# A nanobody against a DUF86 domain-containing protein

Target, a DUF86 domain-containing protein from Candidatus Muproteobacteria: MYQPKTTEDYLELVDQAIFEVQDLVRCAEEEDDGIVEFAAQLPVYRELAEALQTLRAEVAAGTHKFGDKQDLPFMHLVRQWRSRIPFHVLLGALNTAHKEGF

Starting nanobody (numbered sequentially, like the target): QVQLAESGGGLVQAGGSLRLSCAASGRAYRILSMGWFRQAPGKERDFVAGITFKDENTYYADSVKGRFTITRDNYKNTLYLQMDSLKPEDTAVYYCKGLVKDKKKGEFYDVWGQGTLVTVSS

The predicted pose of the binder on its target:
């Protein structure tokens, strides 16, 4: 589904992921009225948002290293919280392209 | 099951206006937010606008701010996108997206409509 062919394609996918996680943050903040599951997830979504913003900045600046064998920093969150991250396939695709390069 | 259906796409001249609708059916009370995405030929799917259901906070991509307005009908589960001052670069298939909370185990899902084509001619 997601197969970025250029750095520009990758940046568009990172931007899509950022909008998706920000939506989760907003919804979790609005629904955080004693619902235990949302309270536990909000820090996860905020950490994911910060990691994606850092990735975006590095890619936009041309300083991000593609072809790195290490996972992106947020992948441990994706694996642990997969059922609570509706766009986890997109995040996986960002990681694959990061590791394999174009 | 939540189902989304877009309508209102079509051909319009640059500078014109168009209003998209997205009707939510099924278990619409499970929707936490809705939004619009678009996909131009050969491009990835781009965020356009979103609205949260509880507080109705709206947010927009920079490329559409001031031109597009997302609204929601308080009595219907219908999302609208008013698109003004349309440009040829707005040509795309527009998708409605809903963030849905499943009642069991607190799972969250994205639901997508089938899309509606908007063509802006110069």
């Amino acid at each position: 589904m997601y197969q970025p062919k250029t750095t520009e394609d990758y940046l568009e996918l990172v931007d899509q992921a950022i909008f998706e996680v920000q939506d989760l943050v907003r919804c979790a903040e609005e629904e955080d009225d004693g619902i235990v599951e949302f309270a536990a997830q909000l820090p996860v979504y905020r950490e994911l948002a910060e990691a994606l913003q850092t990735l975006r900045a590095e890619v936009a600046a041309g300083t991000h290293k593609f072809g790195d064998k290490q996972d992106l920093p947020f992948m441990h969150l994706v694996r642990q919280w997969r059922s609570r991250i509706p766009f986890h396939v997109l995040l996986g695709a960002l990681n694959t392209a990061h590791k394999e390069g174009f | 099951q939540v189902q989304l259906a877009e309508s209102g796409g079509g051909l319009v001249q640059a500078g014109g206006s168009l209003r998209l609708s997205c009707a939510a059916s099924g278990r619409a009370y499970r929707i936490l937010s809705m939004g619009w995405f678009r996909q131009a030929p050969g491009k990835e799917r781009d965020f356009v606008a979103g609205i949260t259901f509880k507080d109705e906070n709206t947010y927009y991509a920079d490329s559409v701010k001031g031109r597009f307005t997302i609204t929601r009908d308080n009595y219907k589960n219908t999302l609208y996108l008013q698109m003004d001052s349309l440009k040829p670069e707005d040509t795309a298939v527009y998708y409605c997206k809903g963030l849905v909370k499943d009642k069991k185990k607190g799972e969250f899902y994205d639901v997508w409509g089938q899309g509606t084509l908007v063509t802006v001619s110069s």

All structures are computed, and effects on binding are judged from those models rather than measured.

## The central helix and its neighboring loops

Problem: Binder Tyr59 hydrogen-bonds to target Asp23 and lies against Arg26, while binder Leu99 packs against target Leu24 and Cys27. What do Y59H and L99I do?

Solution: Predicted binding is greatly reduced, and no reliable pose emerges. Histidine's shorter reach or isoleucine's branching near the backbone could spoil the fit.

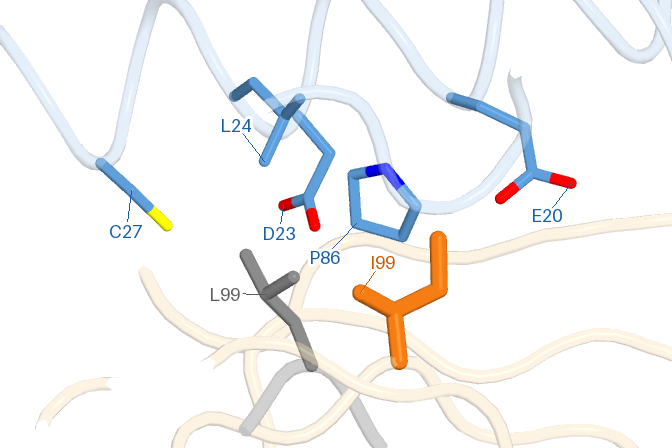
L99I near target Asp23, Leu24 and Cys27, with the old side chain gray, the new one orange and target residues blue. Here and below, any dashes link polar atoms that lie close in one sampled model; some don't hold up in repeat predictions, and the text doesn't count them.

Problem: What if L99Q, at the same hydrophobic contact, accompanies G106S, where the binder's backbone hydrogen-bonds to target Arg84?

Solution: The mutant shows greatly reduced predicted binding and no dependable placement. Glutamine brings a polar amide to a greasy patch, and serine may restrict a bend that glycine allows.

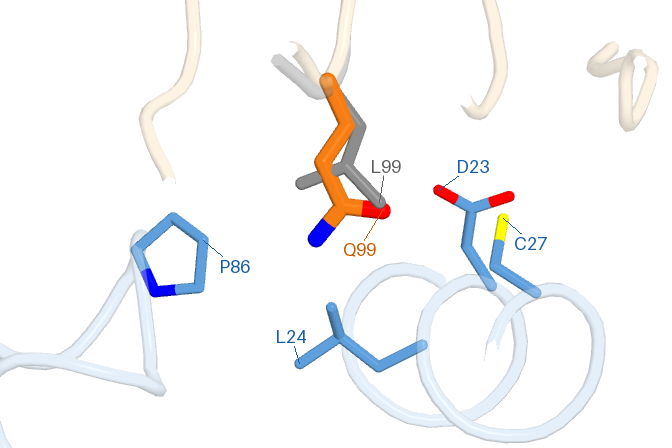
L99Q near target Leu24 and Cys27, overlaid on the earlier pose.

Problem: Binder Tyr109 only grazes target Pro86. How does Y109H fare alongside L99D, which replaces the leucine on target Leu24 and Cys27?

Solution: Predicted binding is sharply reduced, leaving the pose uncertain. Aspartate is the likelier cause, since it puts a negative charge on a hydrophobic patch near target Glu20 and Asp23.

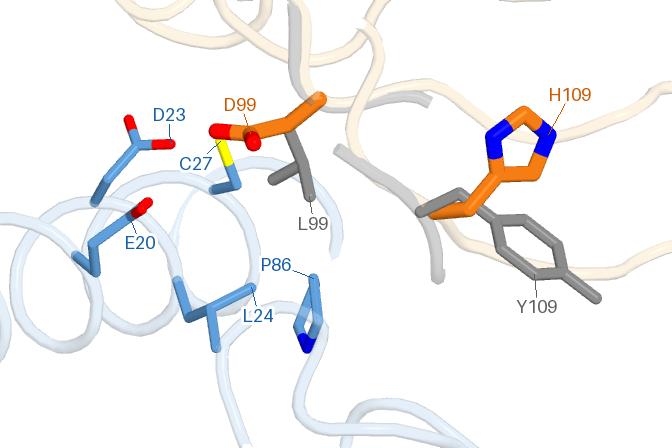
L99D and Y109H near target Asp23, Leu24 and Pro86, overlaid on the earlier pose.

Problem: Y59F removes the binder hydroxyl by target Asp23, and Y109S removes the ring skimming target Pro86. What follows?

Solution: A large reduction in predicted binding follows, with no trustworthy pose. Phenylalanine cannot make the side-chain hydrogen bond, and serine may give the binder's CDR3 loop less support.

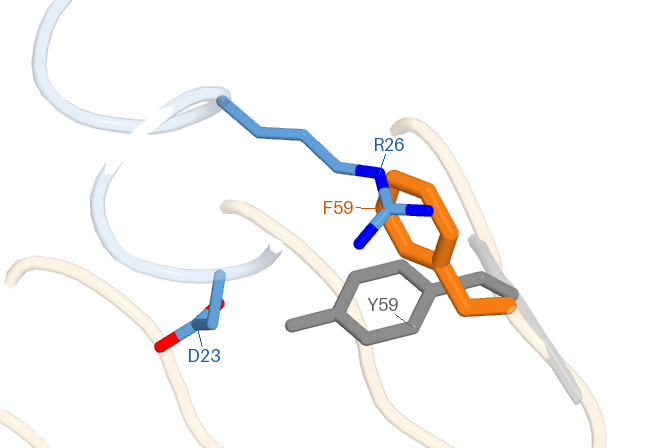
Y59F beside target Asp23 and Arg26, overlaid on the earlier pose.

Problem: Binder Leu32 packs against target Cys27 and Phe38, while binder Ser33 and Thr52 hydrogen-bond to target Asp23 and Glu30, respectively. What about L32I, S33R and T52K?

Solution: Predicted binding is greatly reduced, and the docking is unresolved. Positive charges might seem to suit this acidic surface, but long side chains may not fit where short hydroxyl-bearing ones sat.

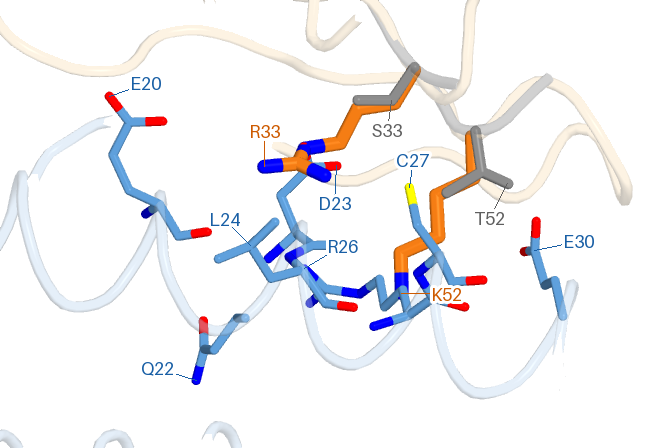
T52K and S33R near target Asp23, Cys27 and Glu30, overlaid on the earlier pose.

Problem: Can the conservative pair L32I and Y59F replace the binder's contacts with target Cys27 and Phe38, and with Asp23 and Arg26?

Solution: Here too, predicted binding is greatly reduced and no convincing pose forms. Both Y59F mutants fare badly, suggesting a role for the hydroxyl, but so do both L32I mutants.

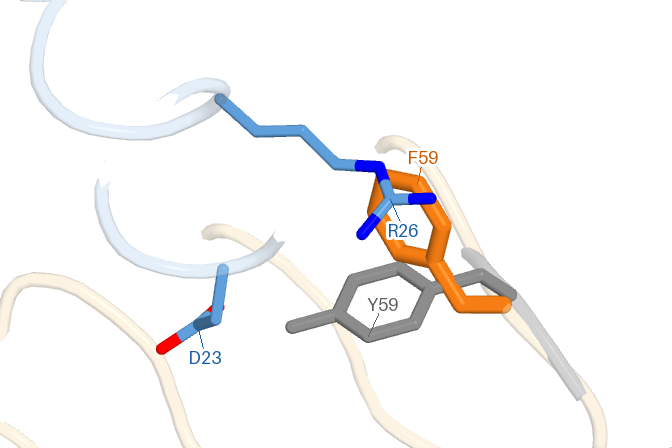
Y59F by target Asp23 and Arg26, overlaid on the earlier pose.

Problem: Binder Asn57 hydrogen-bonds to target Glu30, and binder Asp110 rests on target Pro86 near the like-charged Glu20. What happens when N57S and D110A join L99Q at the leucine contact?

Solution: Predicted binding is heavily reduced, without a settled pose. Any relief of charge repulsion may be outweighed by losing the leucine's packing or the asparagine's bond.

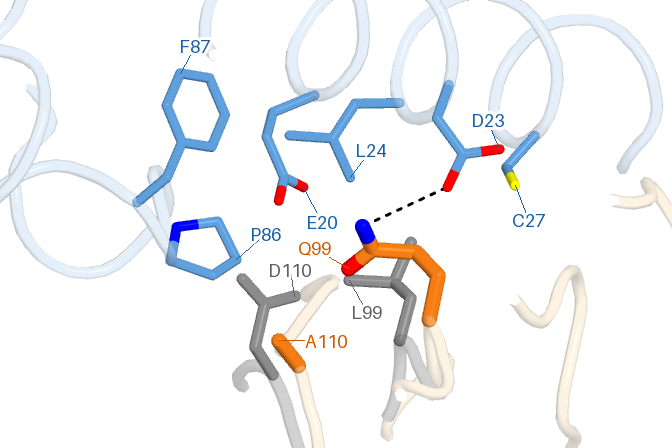
L99Q and D110A near target Glu20, Leu24, Cys27 and Pro86.

Problem: Binder Glu107 brushes target Ser83 and Arg84. What does E107L do together with L32A, by target Cys27 and Phe38, and D110G, by target Glu20 and Pro86?

Solution: Predicted binding is improved, and this mutant becomes the working design. Binder Ala32 keeps the Cys27 contact, Leu107 packs against target Arg84, and Gly110 only skims Pro86.

Elsewhere on the binder, Lys101 gains a salt bridge to target Glu31, Lys103 meets target Ile35, and Glu44 hydrogen-bonds to the backbone of target Gln3. Binder Tyr59 loses its bond to Asp23, so that bond appears dispensable. Shedding two negative charges against an acidic target plausibly helps, although no mutation can be credited alone.

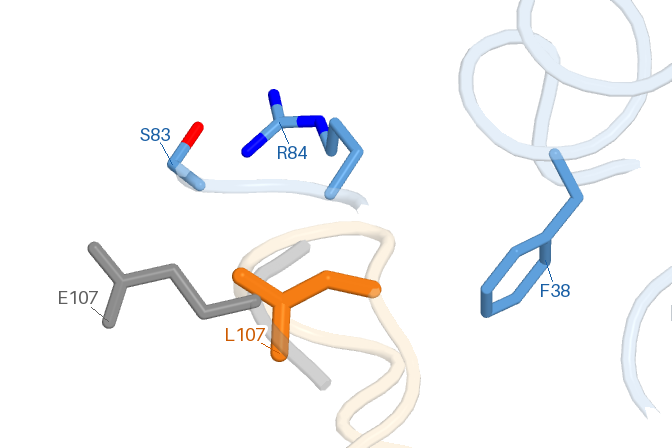
E107L beside target Phe38, Ser83 and Arg84.

## The edges of the interface

Problem: Binder Lys54 packs against target Glu30 and hydrogen-bonds to its backbone, while binder Asn57 now hardly reaches it. How do K54L and N57Y fare?

Solution: Predicted binding is reduced. Binder Leu54 still touches Glu30 and Tyr57 lies against target Arg26, but the backbone bond and the salt bridge from binder Lys101 to target Glu31 disappear. Added packing seems a poor exchange for polar contacts on this acidic rim.

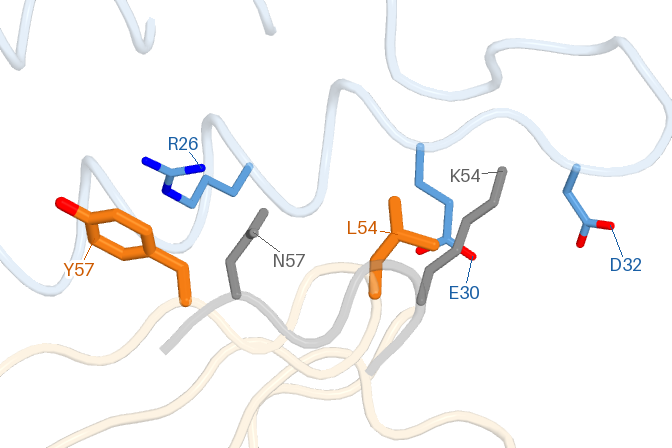
K54L and N57Y near target Arg26, Glu30 and Asp32.

Problem: Binder Ala28 has no consistent target contact, and binder Lys105 lightly touches target Glu37 and Arg84. What comes of A28T and K105R?

Solution: The pair improves predicted binding and is carried forward. Binder Thr28 remains clear of the target and Arg105 merely brushes Arg84, so the contacts do not explain the gain.

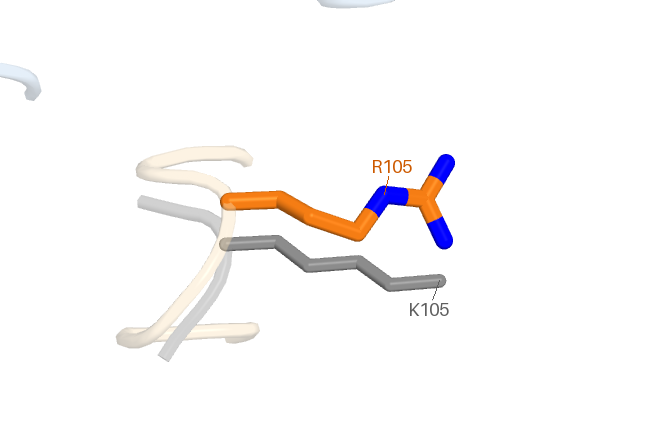
K105R, with no target residue close enough to be drawn.

## Around target Cys27 and Glu30

Problem: In the working design, binder Phe108 nestles among target Leu24, Cys27, Ala28, Phe38 and Tyr45, and binder Ser33 still hydrogen-bonds to target Asp23. What do S33G and F108W do?

Solution: They greatly reduce predicted binding, and no credible pose remains. Tryptophan may overfill the hydrophobic pocket, while glycine gives up the serine hydroxyl.

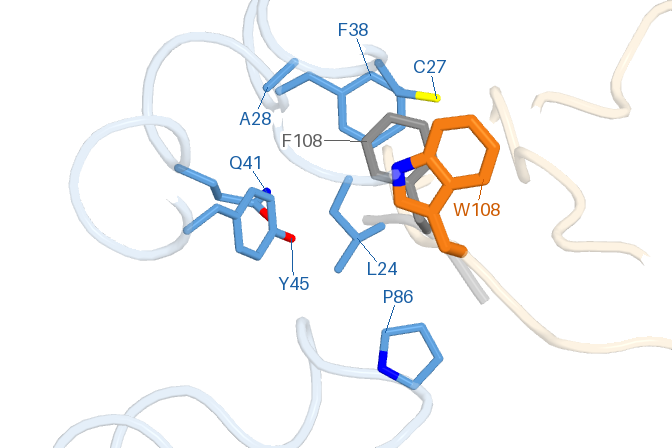
F108W among target Leu24, Cys27, Ala28, Phe38 and Tyr45.

Problem: Binder Ala32 touches target Cys27, and binder Thr52 hydrogen-bonds to target Glu30. What is the effect of A32W and T52Y?

Solution: Predicted binding is strongly reduced. Binder Trp32 reaches Cys27 and Glu30, while Tyr52 leaves Glu30 for target Arg26. Binder Lys101 trades its salt bridge with target Glu31 for a bond to the Cys27 backbone. The bulky rings probably push the binder into a poorer fit.

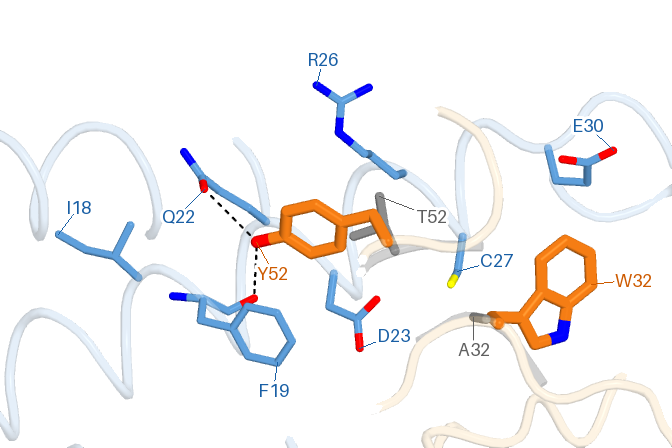
T52Y and A32W near target Arg26, Cys27 and Glu30, with the old binder overlaid on the new pose.

Problem: Binder Asp55 lies against the like-charged target Glu30, and binder Leu99 now covers target Asp23, Leu24 and Cys27. What about D55P with L99V?

Solution: The reduction in predicted binding is large, and the pose is undetermined. Valine may be too short for the patch, and proline could distort the binder's CDR2 turn.

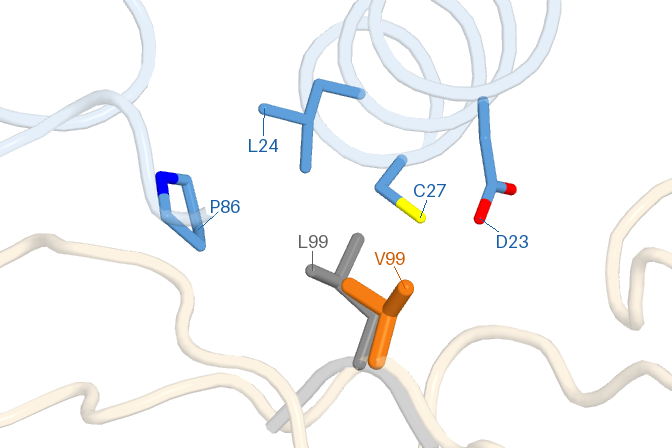
L99V near target Asp23, Leu24 and Cys27.

Problem: D55R reverses the binder's charge beside target Glu30, and D102M replaces a residue that grazes target Phe38. How does this mutant compare?

Solution: Its predicted binding is reduced. Binder Arg55 packs against Glu30 and bonds to it through its own backbone, but forms no salt bridge, and Met102 finds no lasting contact. Opposite charges apparently need suitable geometry too, though the loss itself is not clearly explained.

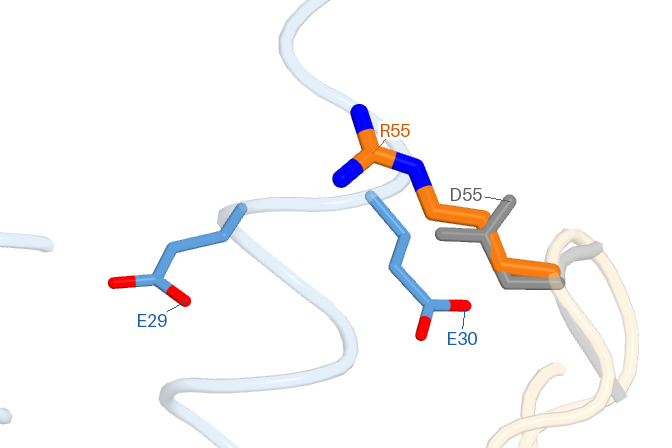
D55R beside target Glu29 and Glu30.

## CDR3 and the target's loops

Problem: Binder Lys103 packs against target Ile35, and binder Arg105 skims target Arg84. What results from K103S and R105Y?

Solution: Reduced predicted binding results. Binder Ser103 only brushes target Ile35 and Phe38, and Tyr105 only brushes target Glu37 and Arg84. Losing reach and positive charge beside an acidic loop is a plausible cause.

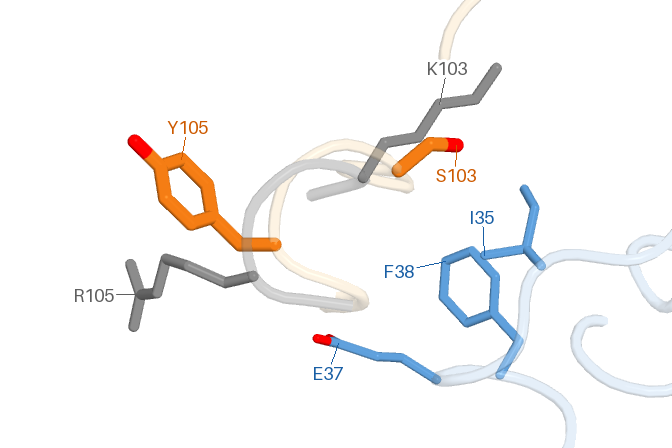
K103S and R105Y near target Ile35, Glu37 and Phe38.

Problem: Binder Tyr59 now hydrogen-bonds to target Arg26, Asp102 grazes target Phe38, and Phe108 occupies the hydrophobic pocket. What do Y59M, D102N and F108W do?

Solution: Predicted binding is greatly reduced, with no reliable docking. This second poor F108W mutant fits the idea of a tight pocket, but methionine also removes the tyrosine's ring and hydroxyl.

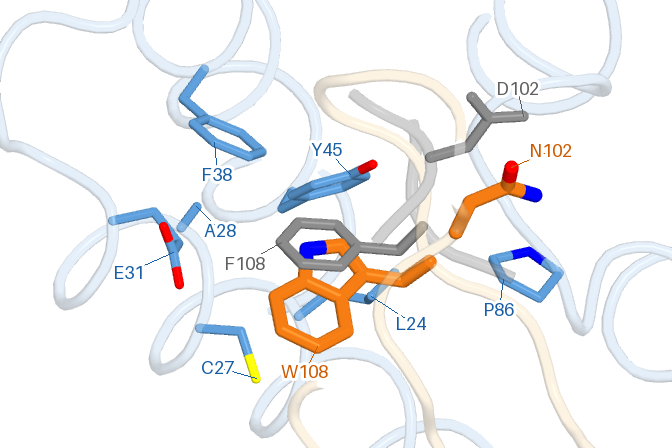
F108W and D102N near target Leu24, Glu31, Phe38 and Tyr45.

Problem: Binder Arg30 makes no regular target contact, and binder Gly110 scarcely touches target Pro86. What happens with R30S and G110Q?

Solution: Predicted binding is improved, making this the working design. Binder Ser30 stays clear, while Gln110 packs against Pro86, probably restoring the original aspartate's contact without its repulsion from target Glu20.

The rim also rearranges. Binder Thr52 leaves target Glu30, and binder Asp55 no longer sits close to its charge. Binder Lys101 forms a salt bridge with Glu30, Lys54 bonds to the backbone of target Glu31, and Lys103 meets target Asp32. Either mutation could contribute.

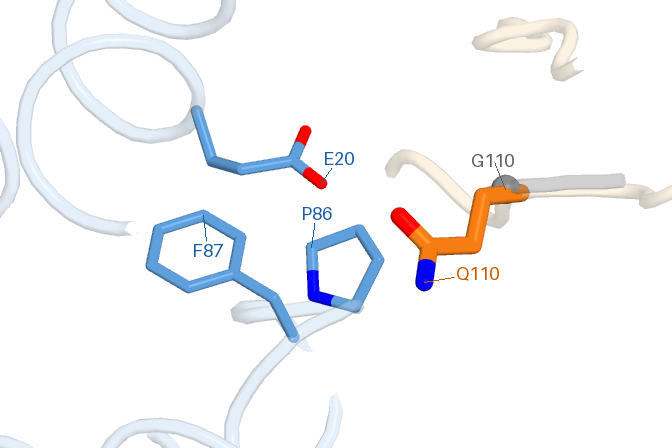
G110Q near target Glu20, Pro86 and Phe87.

Problem: Binder Leu99 covers target Asp23, Leu24 and Cys27, Gly106 bonds through its backbone to target Gln41, and Leu107 lightly touches target Arg84 and nearby residues. How do L99I, G106R and L107H fare?

Solution: Predicted binding is greatly reduced. Binder Arg106 keeps the Gln41 bond and adds a salt bridge to target Glu37, and His107 hydrogen-bonds to Arg84. Ile99, however, loses Cys27 and hardly touches Asp23 or Leu24, suggesting that new peripheral bonds cannot replace central packing.

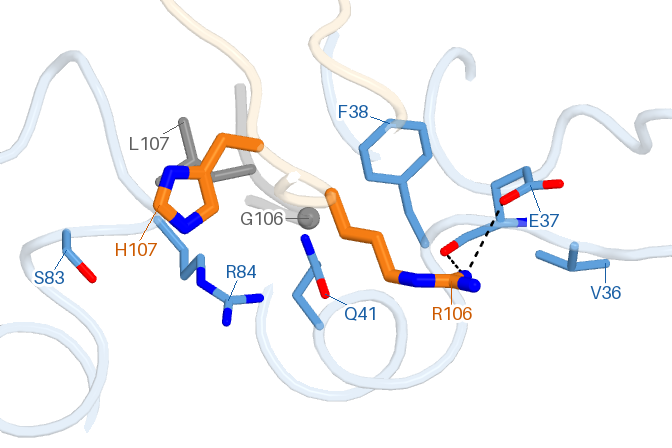
G106R and L107H near target Glu37, Phe38, Gln41 and Arg84.

## What the target wants

The best design carries A28T, R30S, L32A, K105R, E107L and D110Q. Its predicted binding is greatly improved over the start, and its interface is modelled with confidence.

Final sequence: QVQLAESGGGLVQAGGSLRLSCAASGRTYSIASMGWFRQAPGKERDFVAGITFKDENTYYADSVKGRFTITRDNYKNTLYLQMDSLKPEDTAVYYCKGLVKDKKRGLFYQVWGQGTLVTVSS

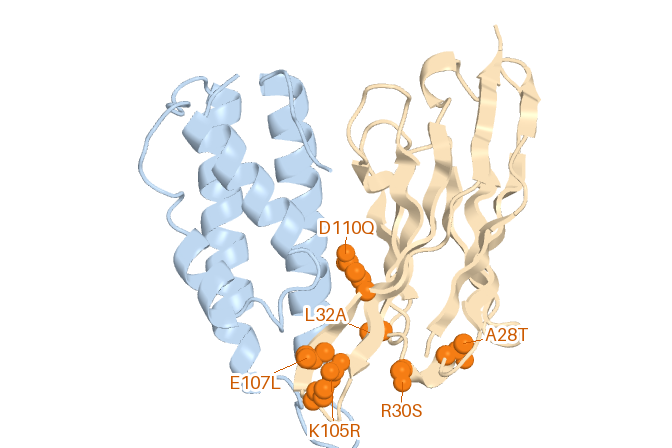
The final complex, with the target pale blue, the binder pale orange and side chains that differ from the start as orange spheres.

The predictions favor a closely fitted hydrophobic center: binder Leu99 on target Leu24 and Cys27, Phe108 in the pocket lined by target Phe38 and Tyr45, and a small residue at binder position 32. Every mutant replacing Leu99 or Phe108 fares much worse, although each carries other mutations. Binder framework residues Phe37 and Phe47 extend the packing to target Phe19.

Around this center, the models favor binder Ser33 for its bond to target Asp23, Tyr59 against target Arg26, Gly106 by target Gln41, and neutral glutamine at position 110 against target Pro86. Binder lysines meet the target's acidic residues: Lys43 pairs with Asp9 and Glu12, Lys97 with Glu20 and Asp23, Lys101 with Glu30, and Lys103 with Asp32, while Lys54 bonds to the Glu31 backbone.

The predictions argue against bulky residues at binder positions 32, 33 and 52, polar or beta-branched residues at 99, tryptophan at 108, and negative charge beside target Glu20. They favor added positive charge only where it reaches a partner without disturbing the central packing.